# Designing a nanobody against SAGA-associated factor 29

The target is SAGA-associated factor 29 from Pancrustacea, and the sequence used here may be just one domain of the protein.

Target sequence: MQLHTAAVNDMVACLVRGSEGEDNWILAEVVSYNPATNKYEVDDIDEEQKERHTLSRRRVYPLPLMRANPEVNPEALYPKGSIVMALYPQTTCFYKAVINRLPTLATEEYEVLFEDPTYADGYSPPLMVAQRYVIQIKDVSKKK

Starting nanobody (VHH): EVQLVESGGGLVQAGGSLRLSCVASGIDIDDKLLAWYRQPPGNERDWVATIWDDGTIYADSVKGRFTVSRDNAKNTLYLQMNSLEPEDTATYYCWDQNNNIWGQGTLVTVSS

A model of the two together, with the target as the first chain:
């Protein structure tokens, strides 16, 4: 993960407060960054773009710019069994998932199992998610 | 410093059971993203099971036979292995995903 400021037009995952007070990780595009306040303005990628958000830097995570090539640098991939945040197919939201199978080519996607208590096992059936939409968001602290 | 130390490995007959322990120090395992992996002799490290909060997920090869659990009071992660088969022979490692720290491993040998 980079510590660099995301640039205008970069795609990001960002943590926004929903209308019912819930926090959600959403796919968004950087509109501007104000270095005096350390805040981003981002637009929700949803085709309706219902809302522009002003967010502190800690709520904004840049997405990978490049796909990892498993044939050249397999260590750049998240290992099977690791927990990630992944963009749920056909949505603009990131949810917790487990890596179930790695891509074997740079053009292949990860196979993930999304946490979902509505399924008997607690996880969704396998779903495919493009590499750039699979991230690990590092917490500042590990305590409750 | 963060350390994970596995124990409980050994020689066991096929069909038998064994419980592995992974004792953590330098971190509190409560709410950590923890996993078990294994490396069979001469083979790649292979995922076994992952535990988070109150959720668990298992590799297909061990589902129904292995159970991962944790004891926060003892700061210990467990792997209960039942109905062991010779193909379960491997060095077993615990992994803390958040800190990217591995244990040193404990060897399990399952004889036929």
């Amino acid at each position: 993960m980079q510590l660099h400021t995301a640039a205008v037009n970069d795609m990001v995952a960002c943590l926004v407060r929903g209308s019912e007070g819930e926090d959600n990780w959403i796919l968004a595009e950087v509109v501007s960054y104000n270095p005096a306040t350390n805040k981003y303005e981002v637009d929700d990628i949803d085709e309706e773009q219902k809302e522009r958000h002003t967010l502190s830097r800690r709520r904004v995570y840049p997405l990978p710019l490049m796909r990892a090539n498993p044939e050249v640098n397999p260590e750049a991939l998240y290992p099977k069994g690791s927990i990630v945040m992944a963009l749920y197919p056909q949505t603009t939201c990131f949810y917790k998932a487990v890596i179930n199978r790695l891509p074997t080519l740079a053009t292949e996607e990860y196979e993930v199992l999304f946490e979902d208590p509505t399924y008997a096992d607690g996880y969704s059936p396998p779903l495919m998610v493009a590499q750039r939409y699979v991230i690990q968001i590092k917490d500042v602290s590990k305590k409750k | 410093e963060v350390q994970l130390v596995e124990s409980g490995g050994g020689l066991v007959q096929a069909g038998g059971s064994l419980r592995l322990s992974c004792v953590a120090s330098g971190i509190d395992i409560d709410d950590k993203l923890l996993a078990w992996y294994r490396q069979p002799p001469g083979n790649e490290r292979d995922w076994v099971a992952t535990i988070w909060d109150d959720g668990t997920i298992y590799a297909d090869s061990v589902k129904g036979r292995f159970t991962v659990s944790r004891d926060n009071a003892k700061n210990t992660l467990y792997l209960q292995m039942n109905s062991l088969e010779p193909e379960d022979t491997a060095t077993y490692y615990c992994w803390d995903q958040n800190n990217n720290i591995w244990g040193q491993g404990t060897l399990v040998t399952v004889s036929s």

Residues are numbered sequentially along each chain, without an antibody numbering scheme. The site centres on target strand residues G81, S82, I83, K96, V98 and L113, bordered by loop residues that include P79, K80, E115, G122 and Y123. It offers a mixture of greasy side chains, exposed backbone and charges.

At the start, the nanobody's framework residues Y37 and W47 meet target K80, and W47 also touches target G81. From the binding loops, L33 of CDR1, T50 and W52 of CDR2, and Q97 of CDR3 gather around target I83. The nanobody's D53 pairs with target K96, its I57 rests on target V98, and its W95 lies against target S82.

Every structure here is a prediction, and every effect on binding is computed from the modelled interface rather than measured. Each round makes its substitutions, all in the nanobody, on the best design so far.

## Round 1: W52→Y

What happens when a tryptophan in CDR2 becomes a smaller aromatic residue tipped with a hydroxyl?

Result: Predicted affinity is higher. W52 lies across target I83, K96, V98 and E115, with a hydrogen bond to E115. Y52 stays against I83 and K96, keeps the bond to E115 and adds one to target Y123. Nearby, the nanobody's W95 gains target P79, while I57 loses target L113 and Q97 loses its side-on contact with target I83. Tyrosine probably suits a spot where greasy surface meets polar groups, since its ring covers the first and its hydroxyl can both donate and accept hydrogen bonds. Y52 is carried forward.

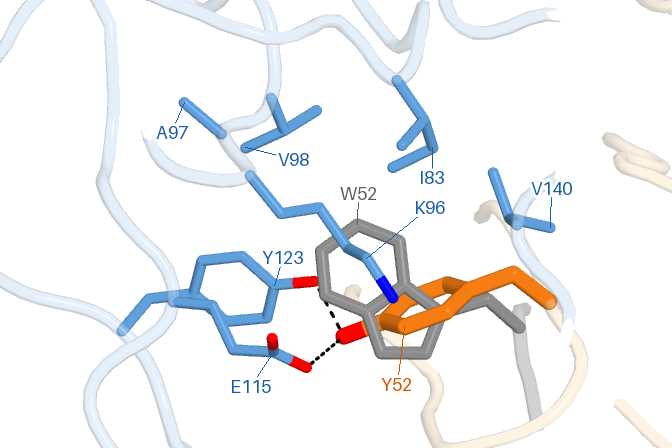
W52→Y near target I83, K96, E115 and Y123, with the old side chain in gray, the new one in orange and the target's residues in blue. Dashes in these pictures mark polar contacts in a single prediction; some don't hold up in repeat predictions, and the text doesn't count them.

## Round 2: I57→R

How does the design respond to a long, positively charged arginine in place of a CDR2 isoleucine?

Result: The variant is far less likely to bind, by the model. I57 sits against target V98 and Y123, but with R57 the complex cannot be placed reliably, so there are no new contacts to read. A plausible explanation is that this nonpolar patch suits a compact hydrocarbon side chain and offers little to a bulky, charged one. I57 stays.

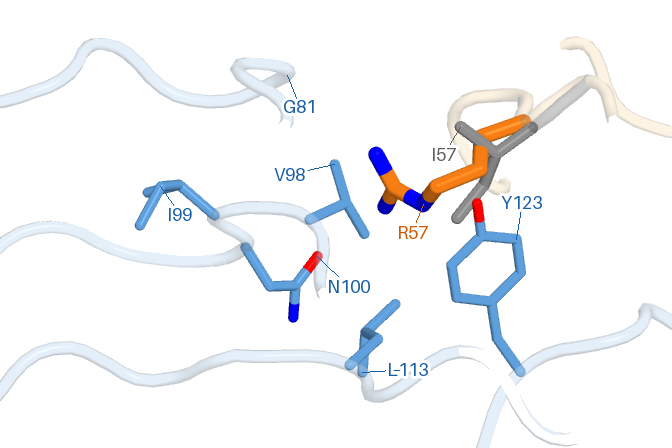
I57→R, with the variant laid onto the earlier design's pose, near target V98, L113 and Y123.

## Round 3: W95→Y

What does exchanging tryptophan for tyrosine do in CDR3?

Result: Predicted binding is greatly reduced. W95 rests against target P79, and the Y95 variant yields no trustworthy arrangement of the complex. Proline stacks well on broad aromatic faces, so the smaller ring may cover it too poorly, although that cannot be checked without a pose. The exchange that helps at position 52 evidently does not transfer here, and W95 is retained.

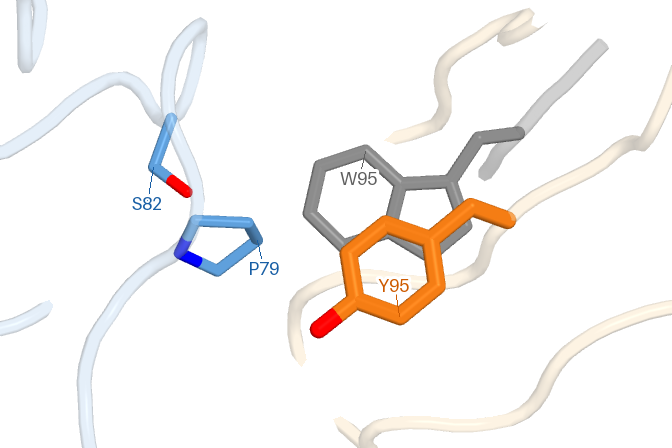
W95→Y beside target P79 and S82.

## Round 4: D54→E/G55→M

What follows when an acidic residue in CDR2 is lengthened and the glycine beside it becomes methionine?

Result: This pair is predicted to bind more tightly. Neither D54 nor E54 holds a steady contact with the target. G55 has none either, but M55 reaches target G122 and Y123, and the nanobody's Q97 settles back against target I83. A flexible, nonpolar methionine can mould itself to an aromatic ring and the open backbone of a glycine. That makes M55 the likelier contributor, but the substitutions are not tested separately. Both are carried forward.

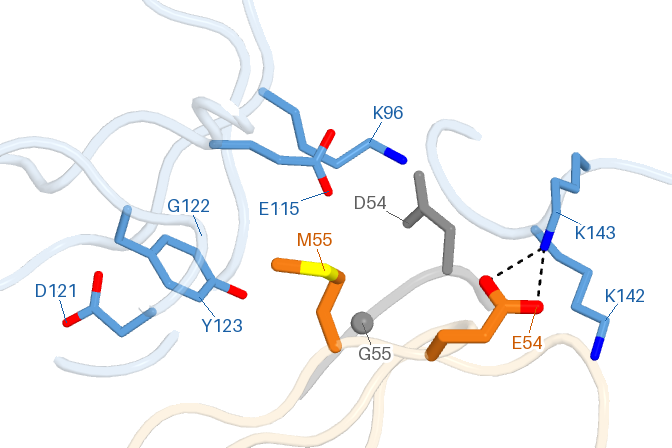
D54→E/G55→M near target E115, D121, G122 and Y123.

## Round 5: Y52→F

What is the effect of removing just the hydroxyl from position 52?

Result: Predicted affinity is lower. Y52 touches target I83, K96, E115 and Y123 and hydrogen-bonds to E115 and Y123, whereas F52 keeps only the contacts with I83 and K96. A salt bridge appears between the nanobody's K63 and target D121, without making up the difference. Because the ring is otherwise the same, the comparison suggests that the polar tip matters. Y52 remains.

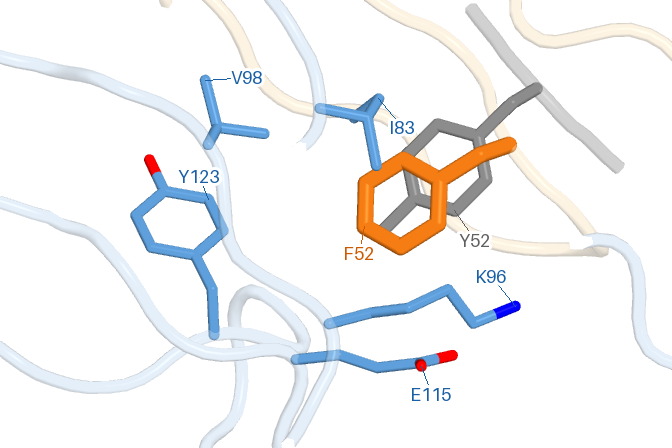
Y52→F among target I83, K96, V98, E115 and Y123.

## Round 6: D31→L/D53→E

How does the design fare with leucine replacing an aspartate in CDR1 and glutamate replacing another in CDR2?

Result: The variant is predicted to bind worse. The backbone of D31 hydrogen-bonds to target S141, while L31 has no lasting contact. E53 preserves the salt bridge to target K96 but gives up D53's contact with target K142, including a hydrogen bond to its backbone. The nanobody's Y52 also loses its hold on target E115, and L33 leaves target S141. The longer acid may displace its neighbour Y52, but either substitution could be responsible. Neither is kept.

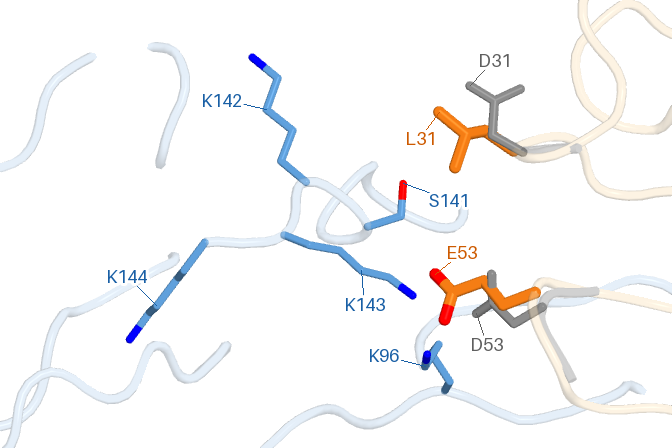
D31→L/D53→E near target K96, S141 and K142.

## Round 7: E54→Y

What happens when the glutamate at position 54 of CDR2 gives way to an aromatic ring?

Result: Predicted affinity is much lower. Neither E54 nor Y54 makes steady contact with the target, so the position's own contacts do not explain this. The visible changes lie elsewhere: the nanobody's Y52 loses its hydrogen bonds to target E115 and Y123, and L33 loses target S141. Perhaps the ring, or the missing charge, alters how CDR2 sits. E54 stays in place.

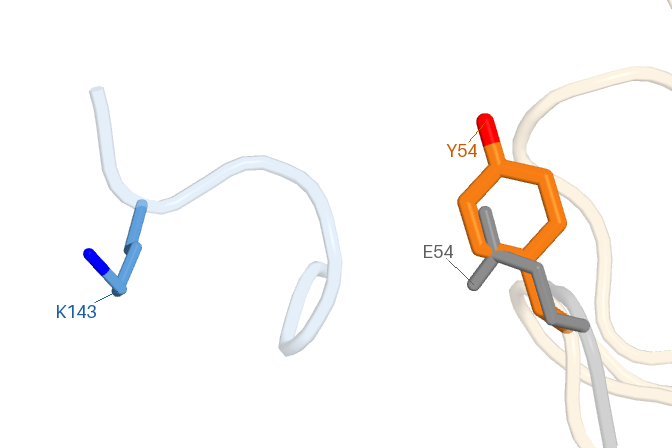
E54→Y with target K143.

## Round 8: D30→E/Y52→H

What comes of a longer acid in CDR1 together with histidine at position 52?

Result: Predicted binding is essentially unchanged. Position 30 has no steady contact with either side chain. H52 touches target I83 and K96 and keeps the hydrogen bond to target E115, but loses target Y123. The nanobody's D31 and L33 let go of target S141, and the salt bridge from D53 to target K96 disappears. Set beside phenylalanine, histidine suggests that a modest ring able to bond to E115 supplies much of what is needed, though E30 clouds the comparison. The best design so far keeps D30 and Y52.

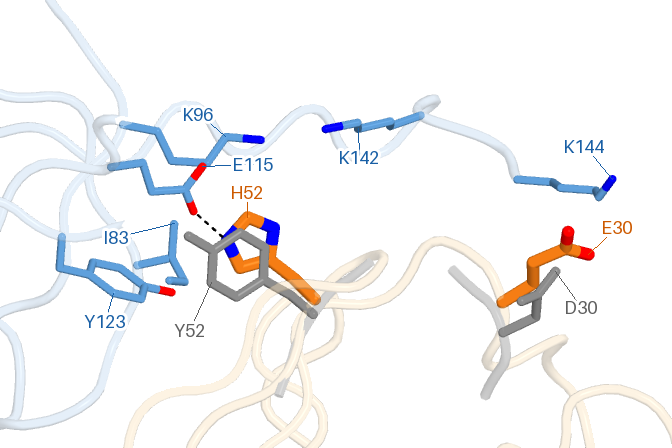
D30→E/Y52→H near target I83, K96, E115 and Y123.

## Round 9: L33→I

What difference does it make to move the branch point of a nonpolar CDR1 side chain?

Result: Predicted binding is improved. L33 touches target I83, V140 and S141, while I33 touches only I83, and the backbone hydrogen bond from the nanobody's D31 to target S141 is lost. These contacts do not account for the gain. Isoleucine branches close to the backbone and favors extended conformations, so it may steady this stretch or fit target I83 more neatly. I33 joins the design.

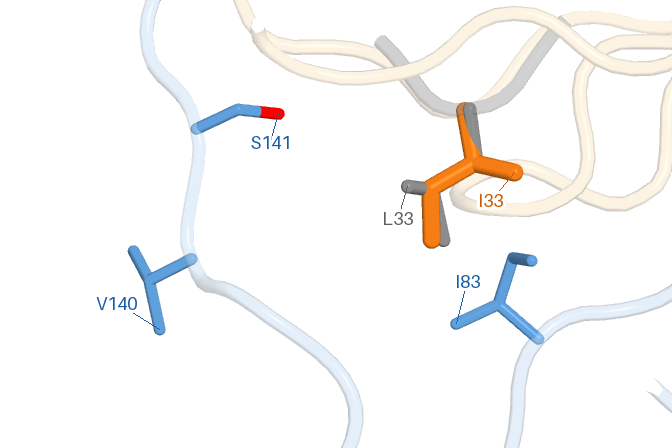
L33→I beside target I83, V140 and S141.

## Round 10: D28→T

Does it matter if a CDR1 aspartate becomes a neutral threonine?

Result: Predicted affinity stays about level. Neither residue engages the target consistently, so the charge here seems to contribute little. D28 is retained.

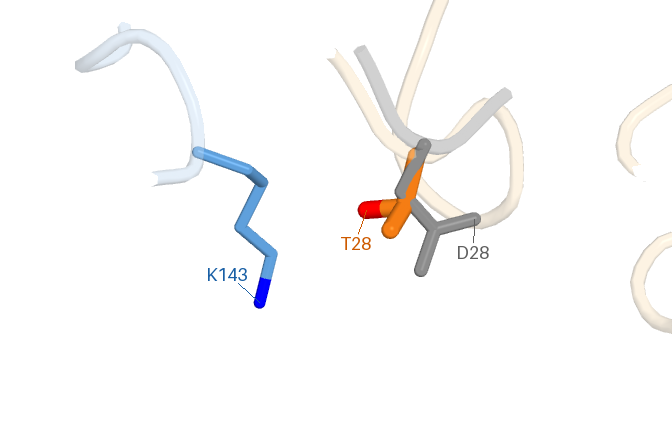
D28→T with target K143.

## Round 11: N98→D

What does a negative charge do at position 98 of CDR3?

Result: The model finds the variant about as likely to bind. N98 has no steady contact, and D98 gains a hydrogen bond to target K138 through its own backbone. Such a bond at the rim may be worth little, because water can satisfy the same groups. The substitution is not adopted.

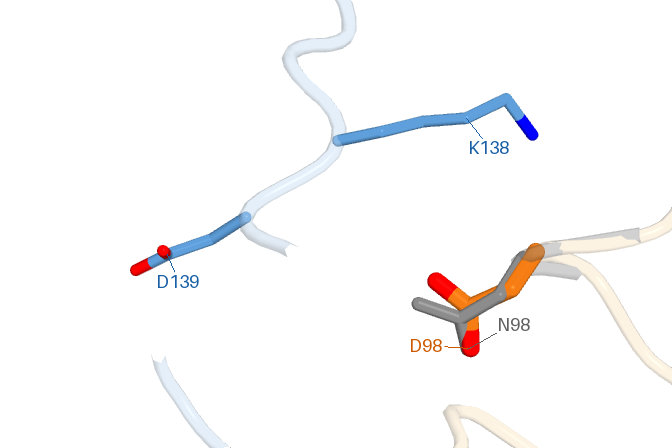
N98→D near target K138 and D139.

## Round 12: D31→N

And what if the acid at position 31 of CDR1 becomes its matching amide?

Result: There is no real change in predicted binding. D31 now only grazes target S141, and N31 brushes target S141 and K142 just as lightly. Such faint contact probably leaves the charge little to do. D31 stays.

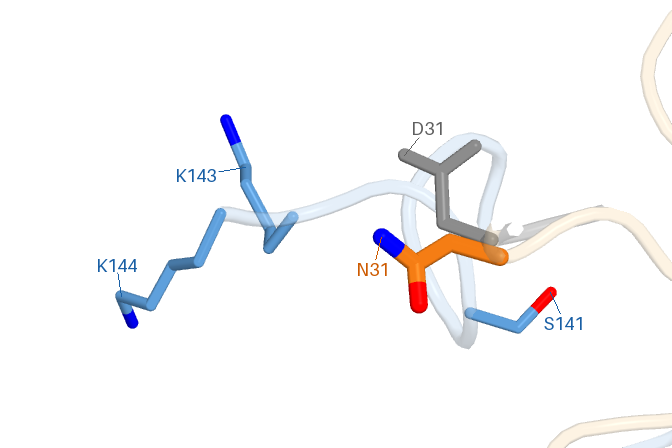
D31→N near target S141, K143 and K144.

## Round 13: N98→F

How does a large nonpolar ring behave at position 98?

Result: The variant is predicted to bind about as well. Unlike N98, F98 leans against target K138, whose long side chain offers some hydrocarbon surface. Meanwhile the nanobody's M55 slips off target G122. With an amide, an acid and a ring all faring alike, position 98 appears tolerant. N98 is kept.

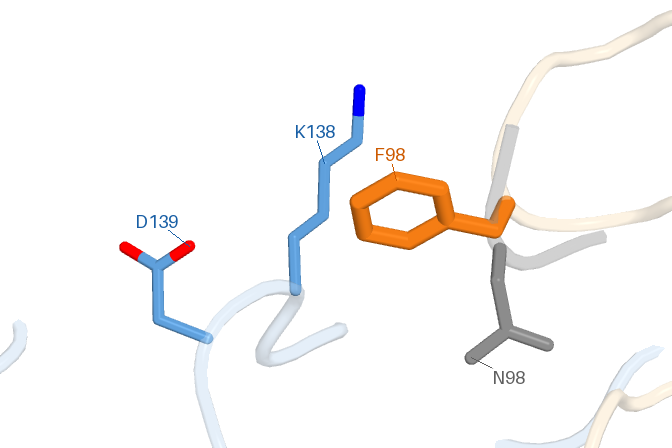
N98→F near target K138 and D139.

## Round 14: I27→L

What is the effect of exchanging isoleucine for its isomer early in CDR1?

Result: Predicted binding holds steady. Both side chains lack a lasting contact with the target, and their similar size and chemistry probably leave the loop much as it is. I27 remains.

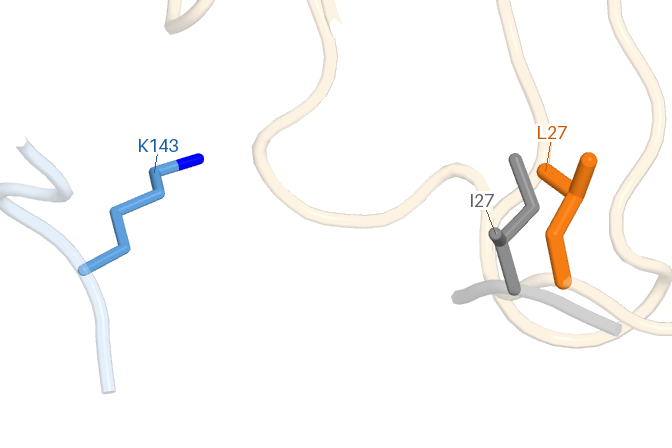
I27→L with target K143.

## Round 15: Y52→W

How does tryptophan fare at position 52 now that E54, M55 and I33 are present?

Result: The variant is predicted to bind more weakly. Y52 lies against target I83, E115 and Y123, hydrogen-bonding to E115 and Y123, while W52 touches only target I83 and K96. The nanobody's D53 loses its salt bridge to target K96 and M55 loses target G122, although K63 pairs with target D121. The larger ring seems to fit less well among these neighbours, in agreement with round 1. Y52 is kept.

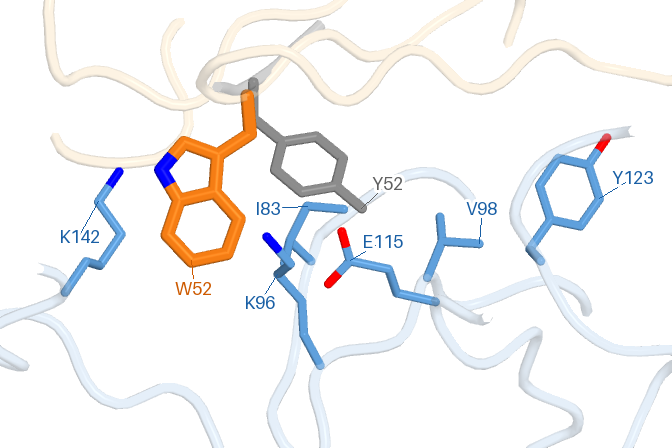
Y52→W among target I83, K96, E115 and Y123.

## Round 16: I27→G/Y52→W

What happens when that tryptophan is combined with a flexible glycine in CDR1?

Result: Predicted binding is reduced. G27, like I27, has no steady target contact. W52 again loses target E115 and Y123, and the changes at the nanobody's D53, M55 and K63 repeat those of round 15. Since W52 alone produces this pattern, it is the probable cause, and glycine offers no evident compensation. Neither substitution is carried forward.

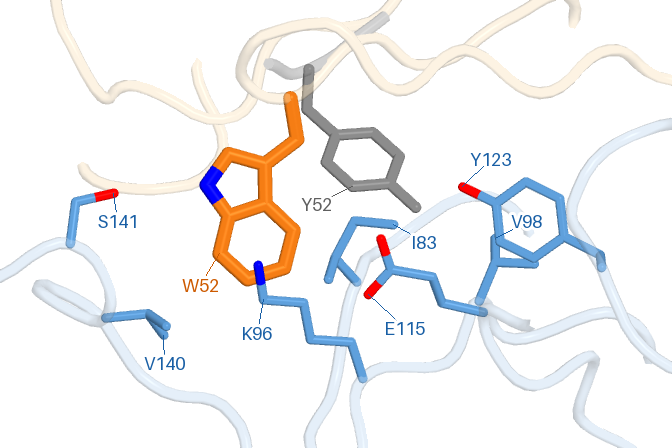
The Y52→W substitution of this pair, near target I83, K96, E115 and Y123.

## Round 17: K32→P

What does a rigid proline do in place of a CDR1 lysine?

Result: Predicted affinity is about the same. Neither K32 nor P32 contacts the target steadily, and the loop apparently accommodates the constraint. The nanobody's M55 loses target G122, as in round 13, suggesting that this particular contact is dispensable. K32 stays.

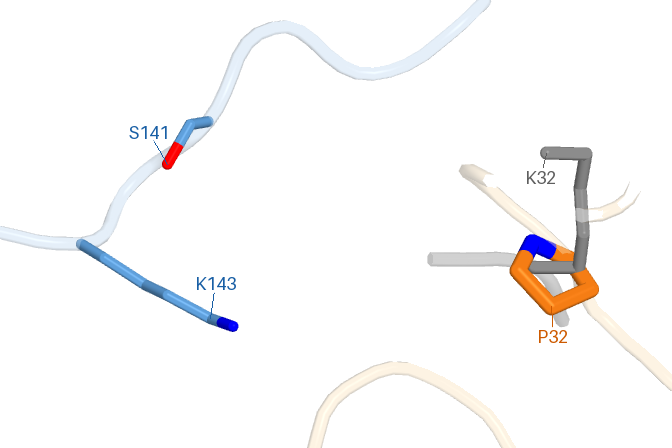
K32→P near target S141 and K143.

## Round 18: I57→M

How does position 57 respond to a side chain that is still nonpolar, but unbranched?

Result: The variant is predicted to bind much worse. M57 touches target V98 and Y123, just as I57 does. However, the nanobody's Y52 loses its hydrogen bond to target Y123, which bonds to the nanobody's K63 instead, and D53 loses its salt bridge to target K96. The Y52 bond and the salt bridge also vanish in round 8 at no clear cost, so they cannot fully explain the drop. Taken with arginine, this suggests that the position needs isoleucine's compact, branched shape. I57 is retained.

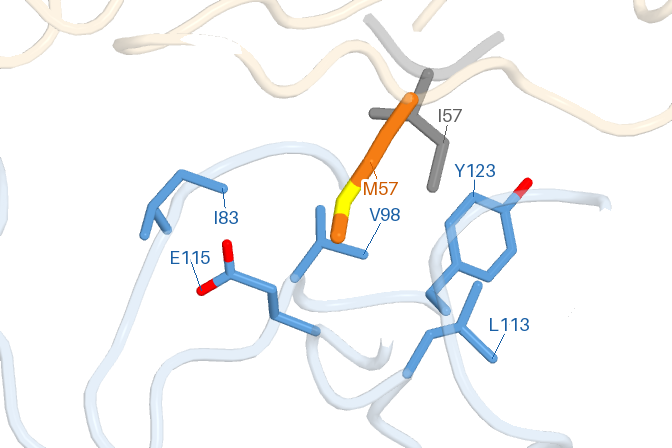
I57→M among target I83, V98, L113 and Y123.

## The best design and what the target wants

The best design overall is the one from round 9, carrying L33→I/W52→Y/D54→E/G55→M. It is predicted to bind far better than the starting nanobody, and its interface is modelled with confidence.

Final sequence: EVQLVESGGGLVQAGGSLRLSCVASGIDIDDKILAWYRQPPGNERDWVATIYDEMTIYADSVKGRFTVSRDNAKNTLYLQMNSLEPEDTATYYCWDQNNNIWGQGTLVTVSS

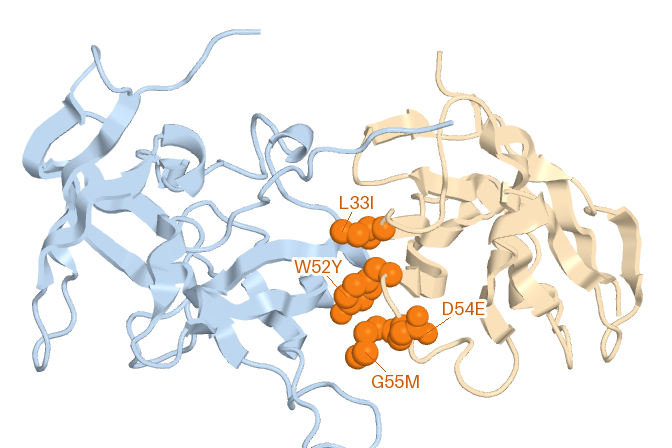
The whole final complex, with the target in pale blue, the nanobody in pale orange and the side chains that differ from the start as orange spheres.

The predictions favor a binder that covers target I83, V98 and Y123 with well-fitted side chains and meets the neighbouring E115 with a polar group. CDR2 does much of this work. Position 52 favors tyrosine, with histidine tolerated in the one pairing tried. Position 57 favors isoleucine against target V98 and Y123, and M55, introduced together with E54, adds cover over target Y123. D53 supplies an acid for target K96. Outside CDR2, the model prefers isoleucine at 33 against target I83 and tryptophan at 95 against target P79 and S82.

The nanobody's Y37, T50 and Q97 hydrogen-bond to the backbone of target K80, G81 and I83, respectively, and W47 lies over target K80 and G81. These positions are never varied, so their preferences remain unknown.

The predictions argue against phenylalanine or tryptophan at 52, long flexible side chains at 57, tyrosine at 54 or 95, and the D31→L/D53→E pair. Single substitutions at 27, 28, 31, 32 and 98 make little difference, even when they add a contact at the rim. The model favors a close fit at the centre of this site over extra contacts around its edge.